# A nanobody against Cas2, swap by swap

The binder covers a patch of bacterial Cas2, a CRISPR-associated endoribonuclease, where a helix meets neighbouring strands and offers a mix of nonpolar side chains, charges and exposed backbone.

Target sequence: MYVVMVYDVAVERVAKVLQVGRRYLTWVQNSVLEGELSPAQFARLKAELGRVIEPTDAVRFYVLPGPKALKVEVLGASKNEPGQIV

Starting nanobody: QVQLVESGGGSVQAGGSLRLSCAASGTISSFNIVGWFRQAPGKEREGVAALIIRLGLTYYADSVKGRFTVSLDNAKNTVYLQMNSLKPEDTALYYCAAKVSYGGIPGYPEDYDYWGQGTQVTVSA

Predicted complex (target, then binder):
């Protein structure tokens, strides 16, 4: 499956969410990661994130059959800097 | 196992250009990320540019944006770093690195699986 992860979490948890996410998904811009996962990998990712986030945080996953089901168009200059570097 | 070999380093005057090459033993178009890093004496290794091959996206450090360009030549199985308008501050040992599987942050050296030996770039004033 192909997964796009988008998150909006409190500033004190942003670095930890990114550290979890980058083990499974490729960082493409601030608060956006994507990549191909097996069902087992996706389950592990969700479990690890569940131990980090709080009820006021939001993490959204867009799940597609494969990478070819996603068409991305980009406008403007996007910052390609990672989030907070540890 | 993936082996990476950098070439194209050398000495150049400020304002000059160089093109670095990174050749791979595996099919480079099947990799997730190929990145360029540099390390000056007494400094930590820093991300310079990367190509997220599976997405066709590029990453550049702010210090090199507009001057450096990363590209892939599939036929030659080679990633290039075109370095224009070189400055003395660009003097460093330049490394090619690869992350084969999904994951990683393009500028984070700890996310890369395979590393070349490096090629020296020296920019004189």
């Amino acid at each position: 499956m192909y997964v796009v992860m988008v998150y909006d979490v409190a500033v004190e948890r942003v670095a930890k969410v990114l550290q979890v996410g980058r083990r499974y998904l490729t960082w493409v811009q601030n608060s956006v990661l994507e990549g191909e996962l097996s069902p087992a990998q996706f389950a592990r990712l969700k479990a690890e994130l569940g131990r980090v986030i709080e009820p006021t945080d939001a993490v959204r996953f867009y799940v597609l059959p494969g990478p070819k089901a996603l068409k991305v168009e980009v406008l403007g200059a996007s910052k390609n800097e990672p989030g907070q570097i540890v | 196992q993936v082996q990476l070999v950098e070439s194209g380093g050398g000495s150049v005057q400020a304002g000059g250009s160089l093109r670095l090459s990174c050749a791979a033993s595996g099919t480079i178009s099947s990799f997730n990320i190929v990145g360029w890093f540099r390390q000056a004496p007494g400094k930590e290794r820093e991300g310079v540019a990367a190509l997220i091959i599976r997405l066709g996206l590029t990453y550049y450090a702010d210090s090199v944006k507009g001057r450096f360009t990363v590209s892939l030549d599939n036929a030659k199985n080679t990633v290039y770093l075109q370095m224009n308008s070189l400055k003395p501050e660009d003097t460093a040992l330049y490394y090619c690195a690869a992350k084969v599987s999904y994951g990683g942050i393009p500028g984070y050296p700890e996310d890369y699986d395979y590393w070349g030996q490096g090629t020296q770039v020296t920019v004189s004033a």

All structures and effects here come from computation, and none is measured. Residues are numbered sequentially along each chain, without an antibody numbering scheme. Every swap is in the nanobody, and each mutant is compared with the parent sequence, meaning the best design so far.

## CDR3 and the edge of CDR2

Ile105 in CDR3 rests against target Leu18, Arg22 and Trp27. Would I105L make a stronger or a weaker candidate for binding?

Prediction: Much weaker, it seems, with no reliable placement on the target. Leucine matches isoleucine in size but branches farther from the backbone, so shape probably matters here.

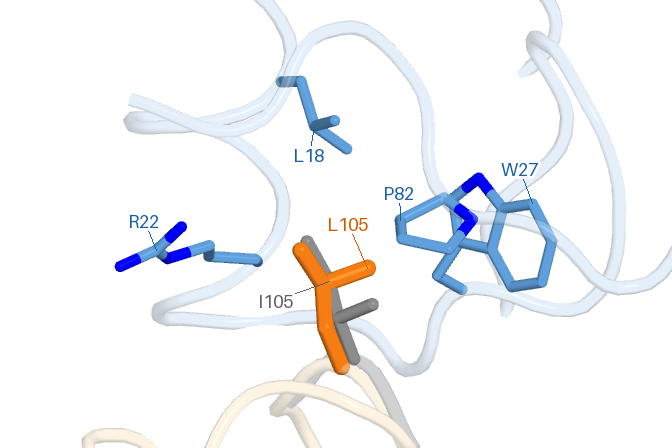
I105L laid onto the parent's pose, with the old side chain gray, the new one orange, and target Leu18, Arg22, Trp27 and Pro82 blue. The close-ups each come from a single predicted structure, whose polar contacts are dashed; only those that persist from model to model count as bonds in the text.

Asp111 in CDR3 packs against target Arg22 and forms a salt bridge with it. Does D111E make the nanobody a weaker binder?

Prediction: Yes, weaker, and its position becomes uncertain. Glutamate keeps the charge, but its extra carbon may misplace the carboxylate.

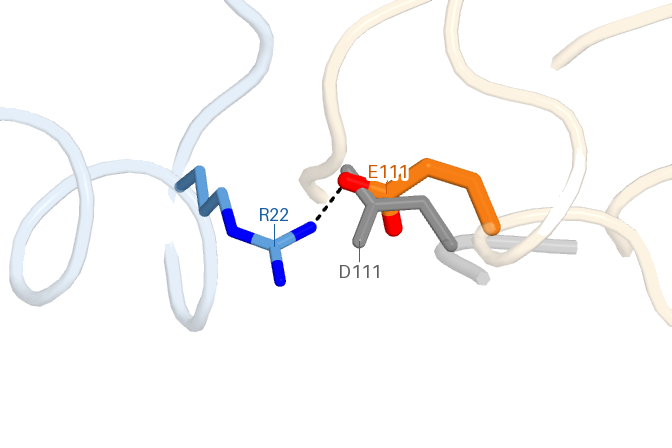
D111E beside target Arg22.

Leu55 in CDR2 touches target Glu34, while Tyr102 in CDR3 lies against target Gly35 and Glu36. Would you expect L55K/Y102R to destabilise the complex?

Prediction: Yes, probably severely, as no convincing complex emerges. Positive charges might seem to suit two glutamates, but flexible chains may not replace the lost packing. Neither swap can be blamed individually.

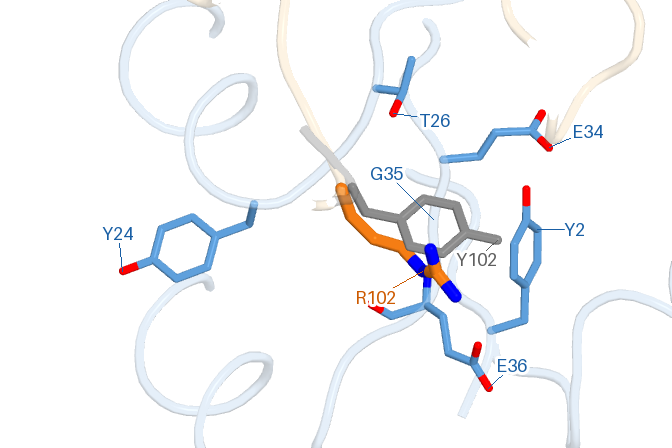
Y102R laid onto the parent's pose near target Glu34, Gly35 and Glu36.

Pro106 in CDR3 sits against target Trp27. Is P106V deleterious to binding?

Prediction: Yes, highly deleterious, leaving no dependable pose. Valine is also nonpolar, but lacks the ring that probably holds this turn in shape.

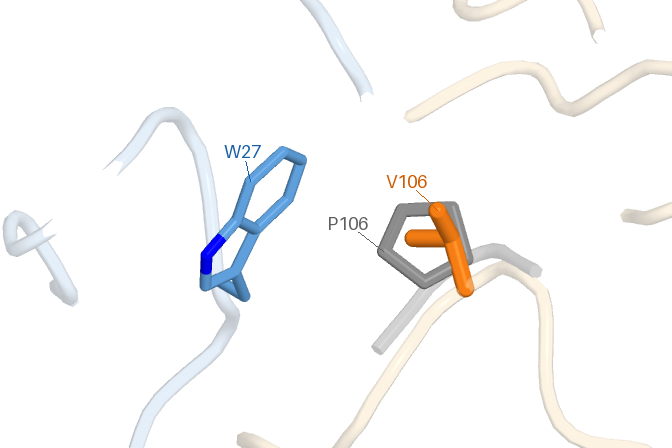
P106V laid onto the parent's pose beside target Trp27.

Gly104 in CDR3 makes backbone-to-backbone hydrogen bonds with target Arg22 and Trp27. Would G104Y be a stronger or a weaker candidate?

Prediction: Far weaker, it seems, and its placement is unresolved. Such a close approach between backbones probably leaves no room for a ring.

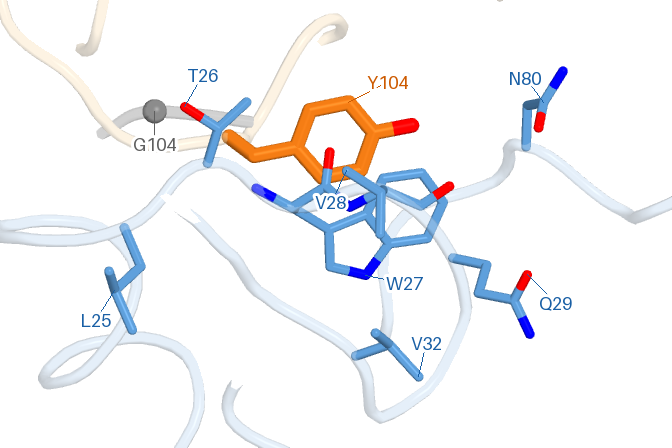
G104Y laid onto the parent's pose near target Thr26, Trp27 and Val28.

## Position 55 and the core of CDR3

The parent sequence is still the starting design, with Leu55 against target Glu34. Does L55R make it a weaker binder?

Prediction: No, a stronger one, and it becomes the parent sequence. Arg55 forms a salt bridge with Glu34, packs against target Tyr2 and Leu70, and hydrogen-bonds to Tyr2 and the Leu70 backbone. The pose shifts, bringing nanobody Tyr59 against target Val28 and Ser78, with a hydrogen bond to the Val28 backbone. Arginine's broad charged tip probably helps by engaging several partners at once.

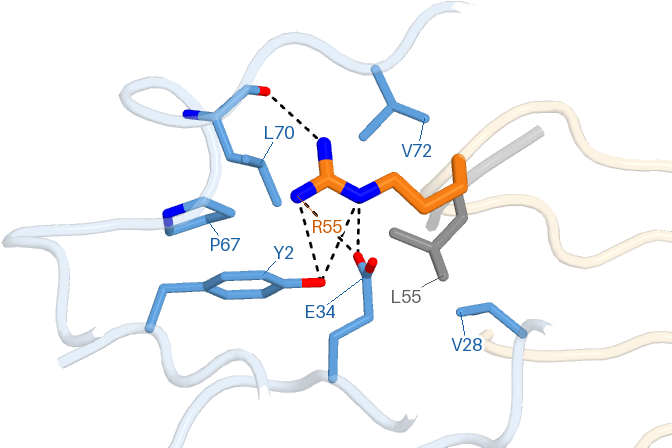
L55R among target Tyr2, Glu34, Pro67 and Leu70.

Gly104 bonds to the backbone of target Arg22 and Trp27. Would you expect G104N to destabilise the complex?

Prediction: Yes, very markedly, with no trustworthy pose. Asparagine is smaller than tyrosine and tolerates many turn geometries, so this site may admit no side chain at all.

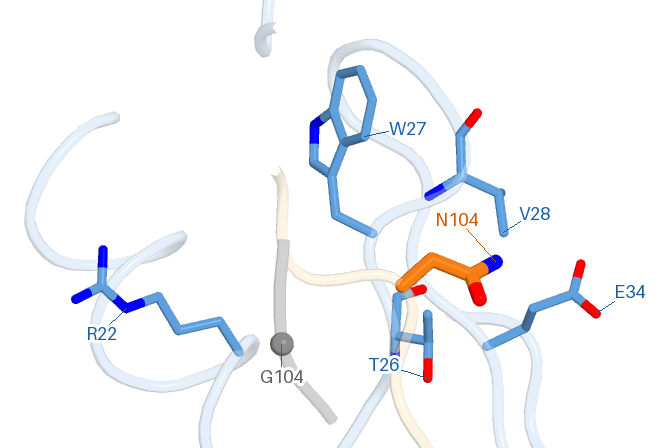
G104N laid onto the parent's pose near target Arg22, Thr26 and Trp27.

Ile105 now touches target Pro82 as well as Leu18, Arg22 and Trp27. Is I105V deleterious to binding?

Prediction: No, it is advantageous and is carried forward. Val105 keeps Leu18, Arg22 and Trp27 and trades Pro82 for target Gln84. Unlike leucine, valine shares isoleucine's branching next to the backbone, and its smaller size may ease the fit.

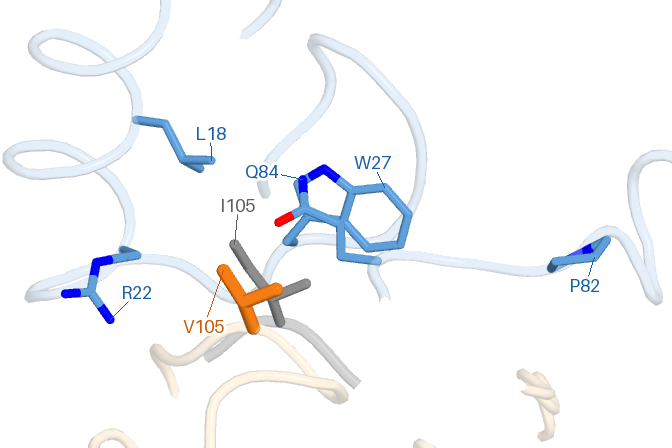
I105V among target Leu18, Arg22, Trp27, Pro82 and Gln84.

Gly103 in CDR3 hydrogen-bonds through its backbone to target Thr26. Would G103F be a stronger or a weaker candidate?

Prediction: Much weaker, it seems, with no credible docking. A bulky ring probably crowds the target or distorts the loop.

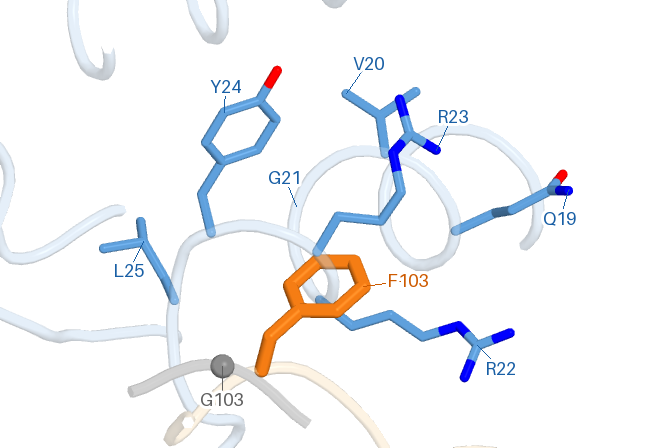
G103F laid onto the parent's pose near target Arg22, Tyr24 and Leu25.

Gly103 holds target Thr26, and Asp111 pairs with target Arg22. Does G103R/D111F make the nanobody a weaker binder?

Prediction: Yes, far weaker, and it finds no settled position. The mutant both fills a glycine site and removes an acid. Other swaps at each position fare poorly alone, so either could be responsible.

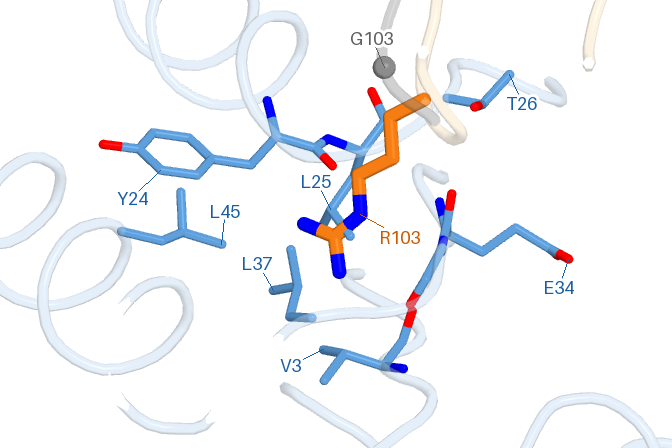
G103R laid onto the parent's pose near target Leu25, Thr26 and Glu34.

## The Thr26 patch and its flanks

Ile52 in CDR2 touches target Thr26 and Val28, while Tyr108 in CDR3 lies against target Leu18, Arg22, Gln84 and Val86. Would you expect I52L/Y108F to destabilise the complex?

Prediction: No, it is likely stabilised, and both swaps join the parent sequence. Leu52 retains only Thr26, while Phe108 packs against target Arg22, Glu81 and Pro82. Losing the hydroxyl may let the ring settle differently, but the two contributions cannot be separated.

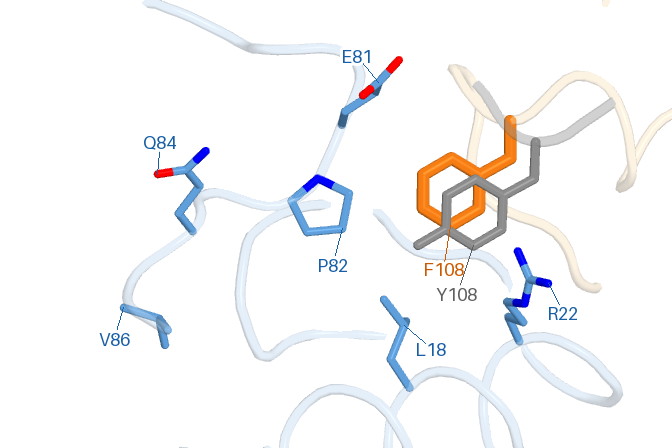
Y108F among target Leu18, Arg22, Glu81, Pro82, Gln84 and Val86.

Ile33 in CDR1 leans on target Thr26. Is I33V deleterious to binding?

Prediction: Yes, deleterious. Val33 makes no lasting contact with the target, perhaps because it provides too little bulk here.

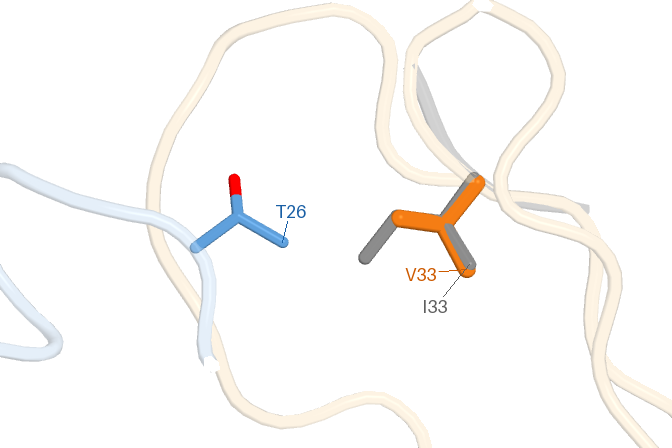
I33V beside target Thr26.

Arg55 packs against target Tyr2, Glu34 and Leu70, pairs with Glu34's charge, and hydrogen-bonds to Tyr2 and the backbone of target Pro67 and Leu70. Would R55K be a stronger or a weaker candidate?

Prediction: Far weaker, it seems, without a reliable pose. Lysine keeps the charge, but its single amino group probably cannot span the same partners.

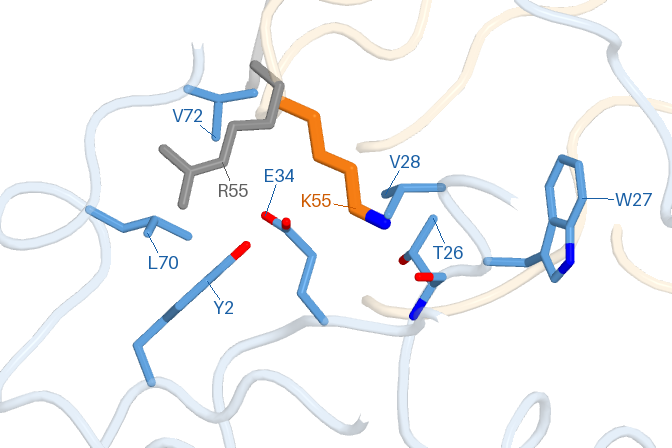
R55K laid onto the parent's pose near target Tyr2, Glu34 and Leu70.

The parent sequence still has Ile33 against target Thr26. Does I33M make it a weaker binder?

Prediction: No, binding is about unchanged, and isoleucine stays. Met33 loses steady contact just as valine does, so the contacts do not explain their different outcomes.

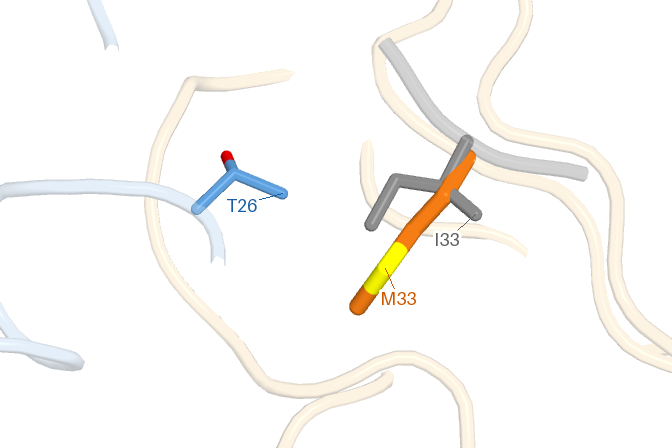
I33M beside target Thr26.

Asn32 in CDR1 hydrogen-bonds to target Thr26, and Leu57 in CDR2 only grazes target Val72 and Val74. Would you expect N32R/L57F to destabilise the complex?

Prediction: Yes, probably greatly. Phe57 reaches target Val28 and Val72, but Arg32 finds no steady partner. The pose shifts, costing Arg55 its hydrogen bond to target Tyr2 and Tyr59 its contact with target Lys79. These losses may outweigh the added packing, though either swap could cause them.

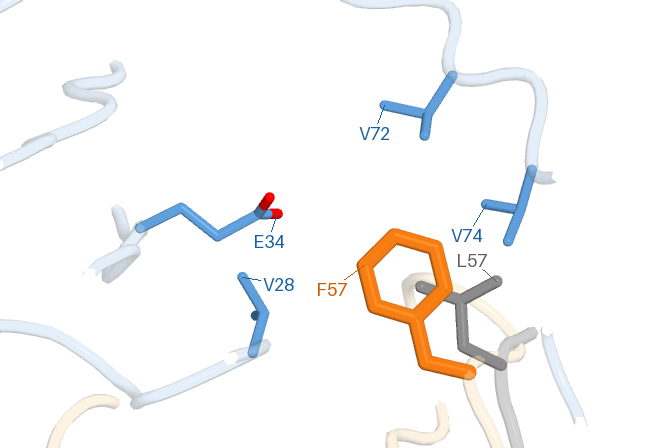
L57F among target Val28, Glu34, Val72 and Val74.

## CDR2 and the Trp27 region

Tyr59 in CDR2 lies across target Trp27, Val28, Ser78, Lys79 and Asn80, and hydrogen-bonds to the Val28 backbone. Is Y59L deleterious to binding?

Prediction: Yes, strongly so. In a shifted pose, Leu59 touches target Val28, Ile85 and Val86. Nanobody Pro106 gains target Thr26, but Asn32 and Ile33 lose it, and Arg55 loses its hydrogen bond to target Tyr2. Tyrosine's ring and hydroxyl probably help align the whole interface.

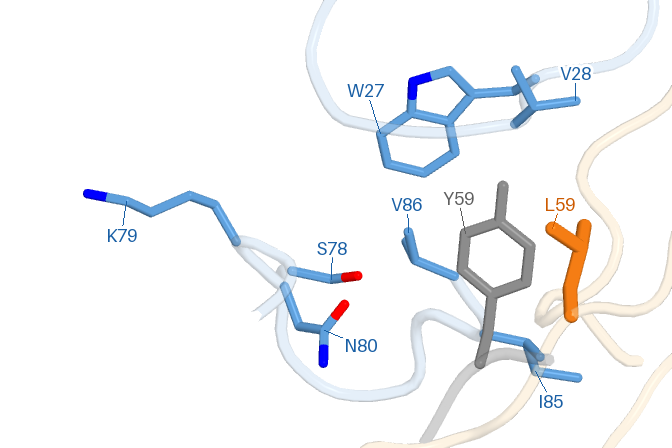
Y59L with target Trp27, Val28, Ser78, Lys79, Asn80, Ile85 and Val86.

Pro106 still rests on target Trp27. Would P106K be a stronger or a weaker candidate?

Prediction: Much weaker, it seems, with no clear placement. Lysine, like valine, gives up the rigid ring, again suggesting that proline shapes the loop.

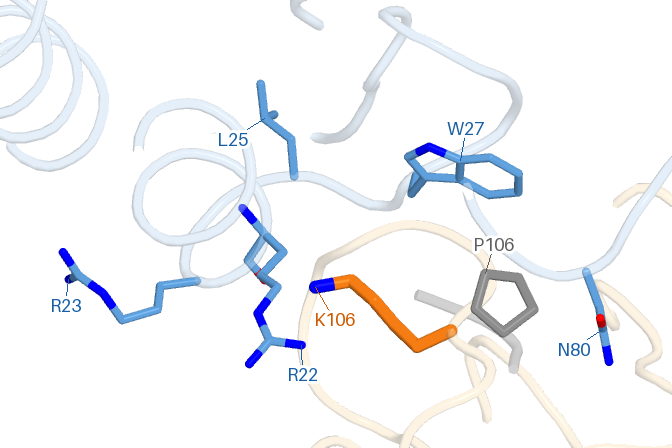
P106K laid onto the parent's pose near target Arg22, Trp27 and Asn80.

Arg55 links target Tyr2, Glu34, Pro67 and Leu70. Does R55D make the nanobody a weaker binder?

Prediction: Yes, far weaker, and no convincing pose remains. Aspartate is probably too short for these partners, and its charge should repel Glu34.

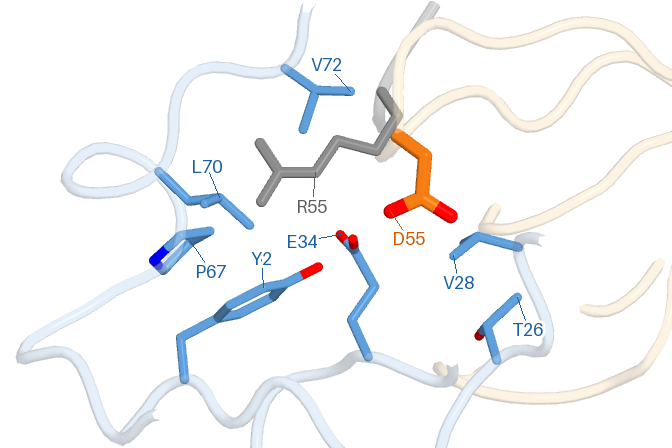
R55D laid onto the parent's pose near target Tyr2, Glu34, Pro67 and Leu70.

Arg55 keeps its salt bridge to target Glu34 and its hydrogen bonds in the parent sequence. Would you expect R55L, which restores the starting residue, to destabilise the complex?

Prediction: Yes, probably substantially. Leu55 packs against target Thr26, Val28 and Glu34 without those polar bonds. As the pose shifts, nanobody Asp111 gains packing with target Arg22, but Leu52 leaves Thr26 and Tyr59 leaves Val28. Arginine thus appears to support contacts well beyond its own.

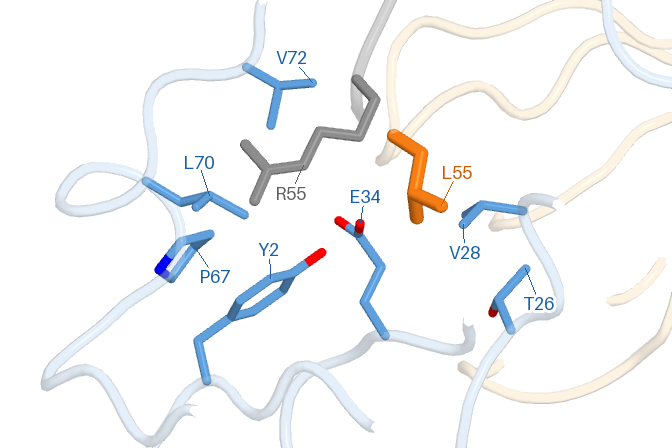
R55L among target Tyr2, Thr26, Val28, Glu34 and Leu70.

## What this surface asks of a binder

The best design carries I52L/L55R/I105V/Y108F. It is predicted to bind far better than the starting nanobody, although its modelled interface is only moderately certain.

Final sequence: QVQLVESGGGSVQAGGSLRLSCAASGTISSFNIVGWFRQAPGKEREGVAALLIRRGLTYYADSVKGRFTVSLDNAKNTVYLQMNSLKPEDTALYYCAAKVSYGGVPGFPEDYDYWGQGTQVTVSA

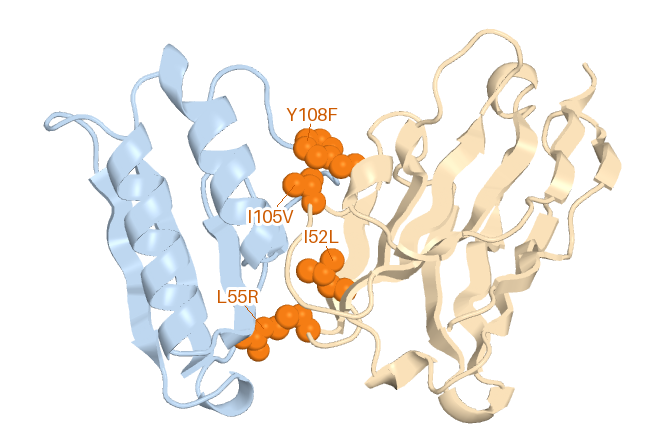
The final complex, with the target pale blue, the nanobody pale orange, and side chains that differ from the start as orange spheres.

The predictions favor a compact CDR3 against target Arg22, Thr26 and Trp27: glycines at 103 and 104 for close backbone bonding, a small branched valine at 105, and proline at 106. Arg22 also takes packing from Phe108 and salt bridges from Glu110 and Asp111, with aspartate preferred over glutamate at 111.

In CDR2 they favor arginine at 55, joining target Glu34, Tyr2 and nearby backbone, and tyrosine at 59, spanning target Val28 and the Ser78 to Asn80 loop. Nanobody Asn32, Ile33 and Leu52 surround target Thr26, though methionine serves about equally at 33. Leu52 and Phe108 are supported only as a pair.

The swaps to avoid add side chains at the two glycines, remove the proline, or replace Arg55 or Tyr59. Chemical resemblance is a poor guide here, since leucine at 105, glutamate at 111, valine at 33 and lysine at 55 are all predicted to weaken binding.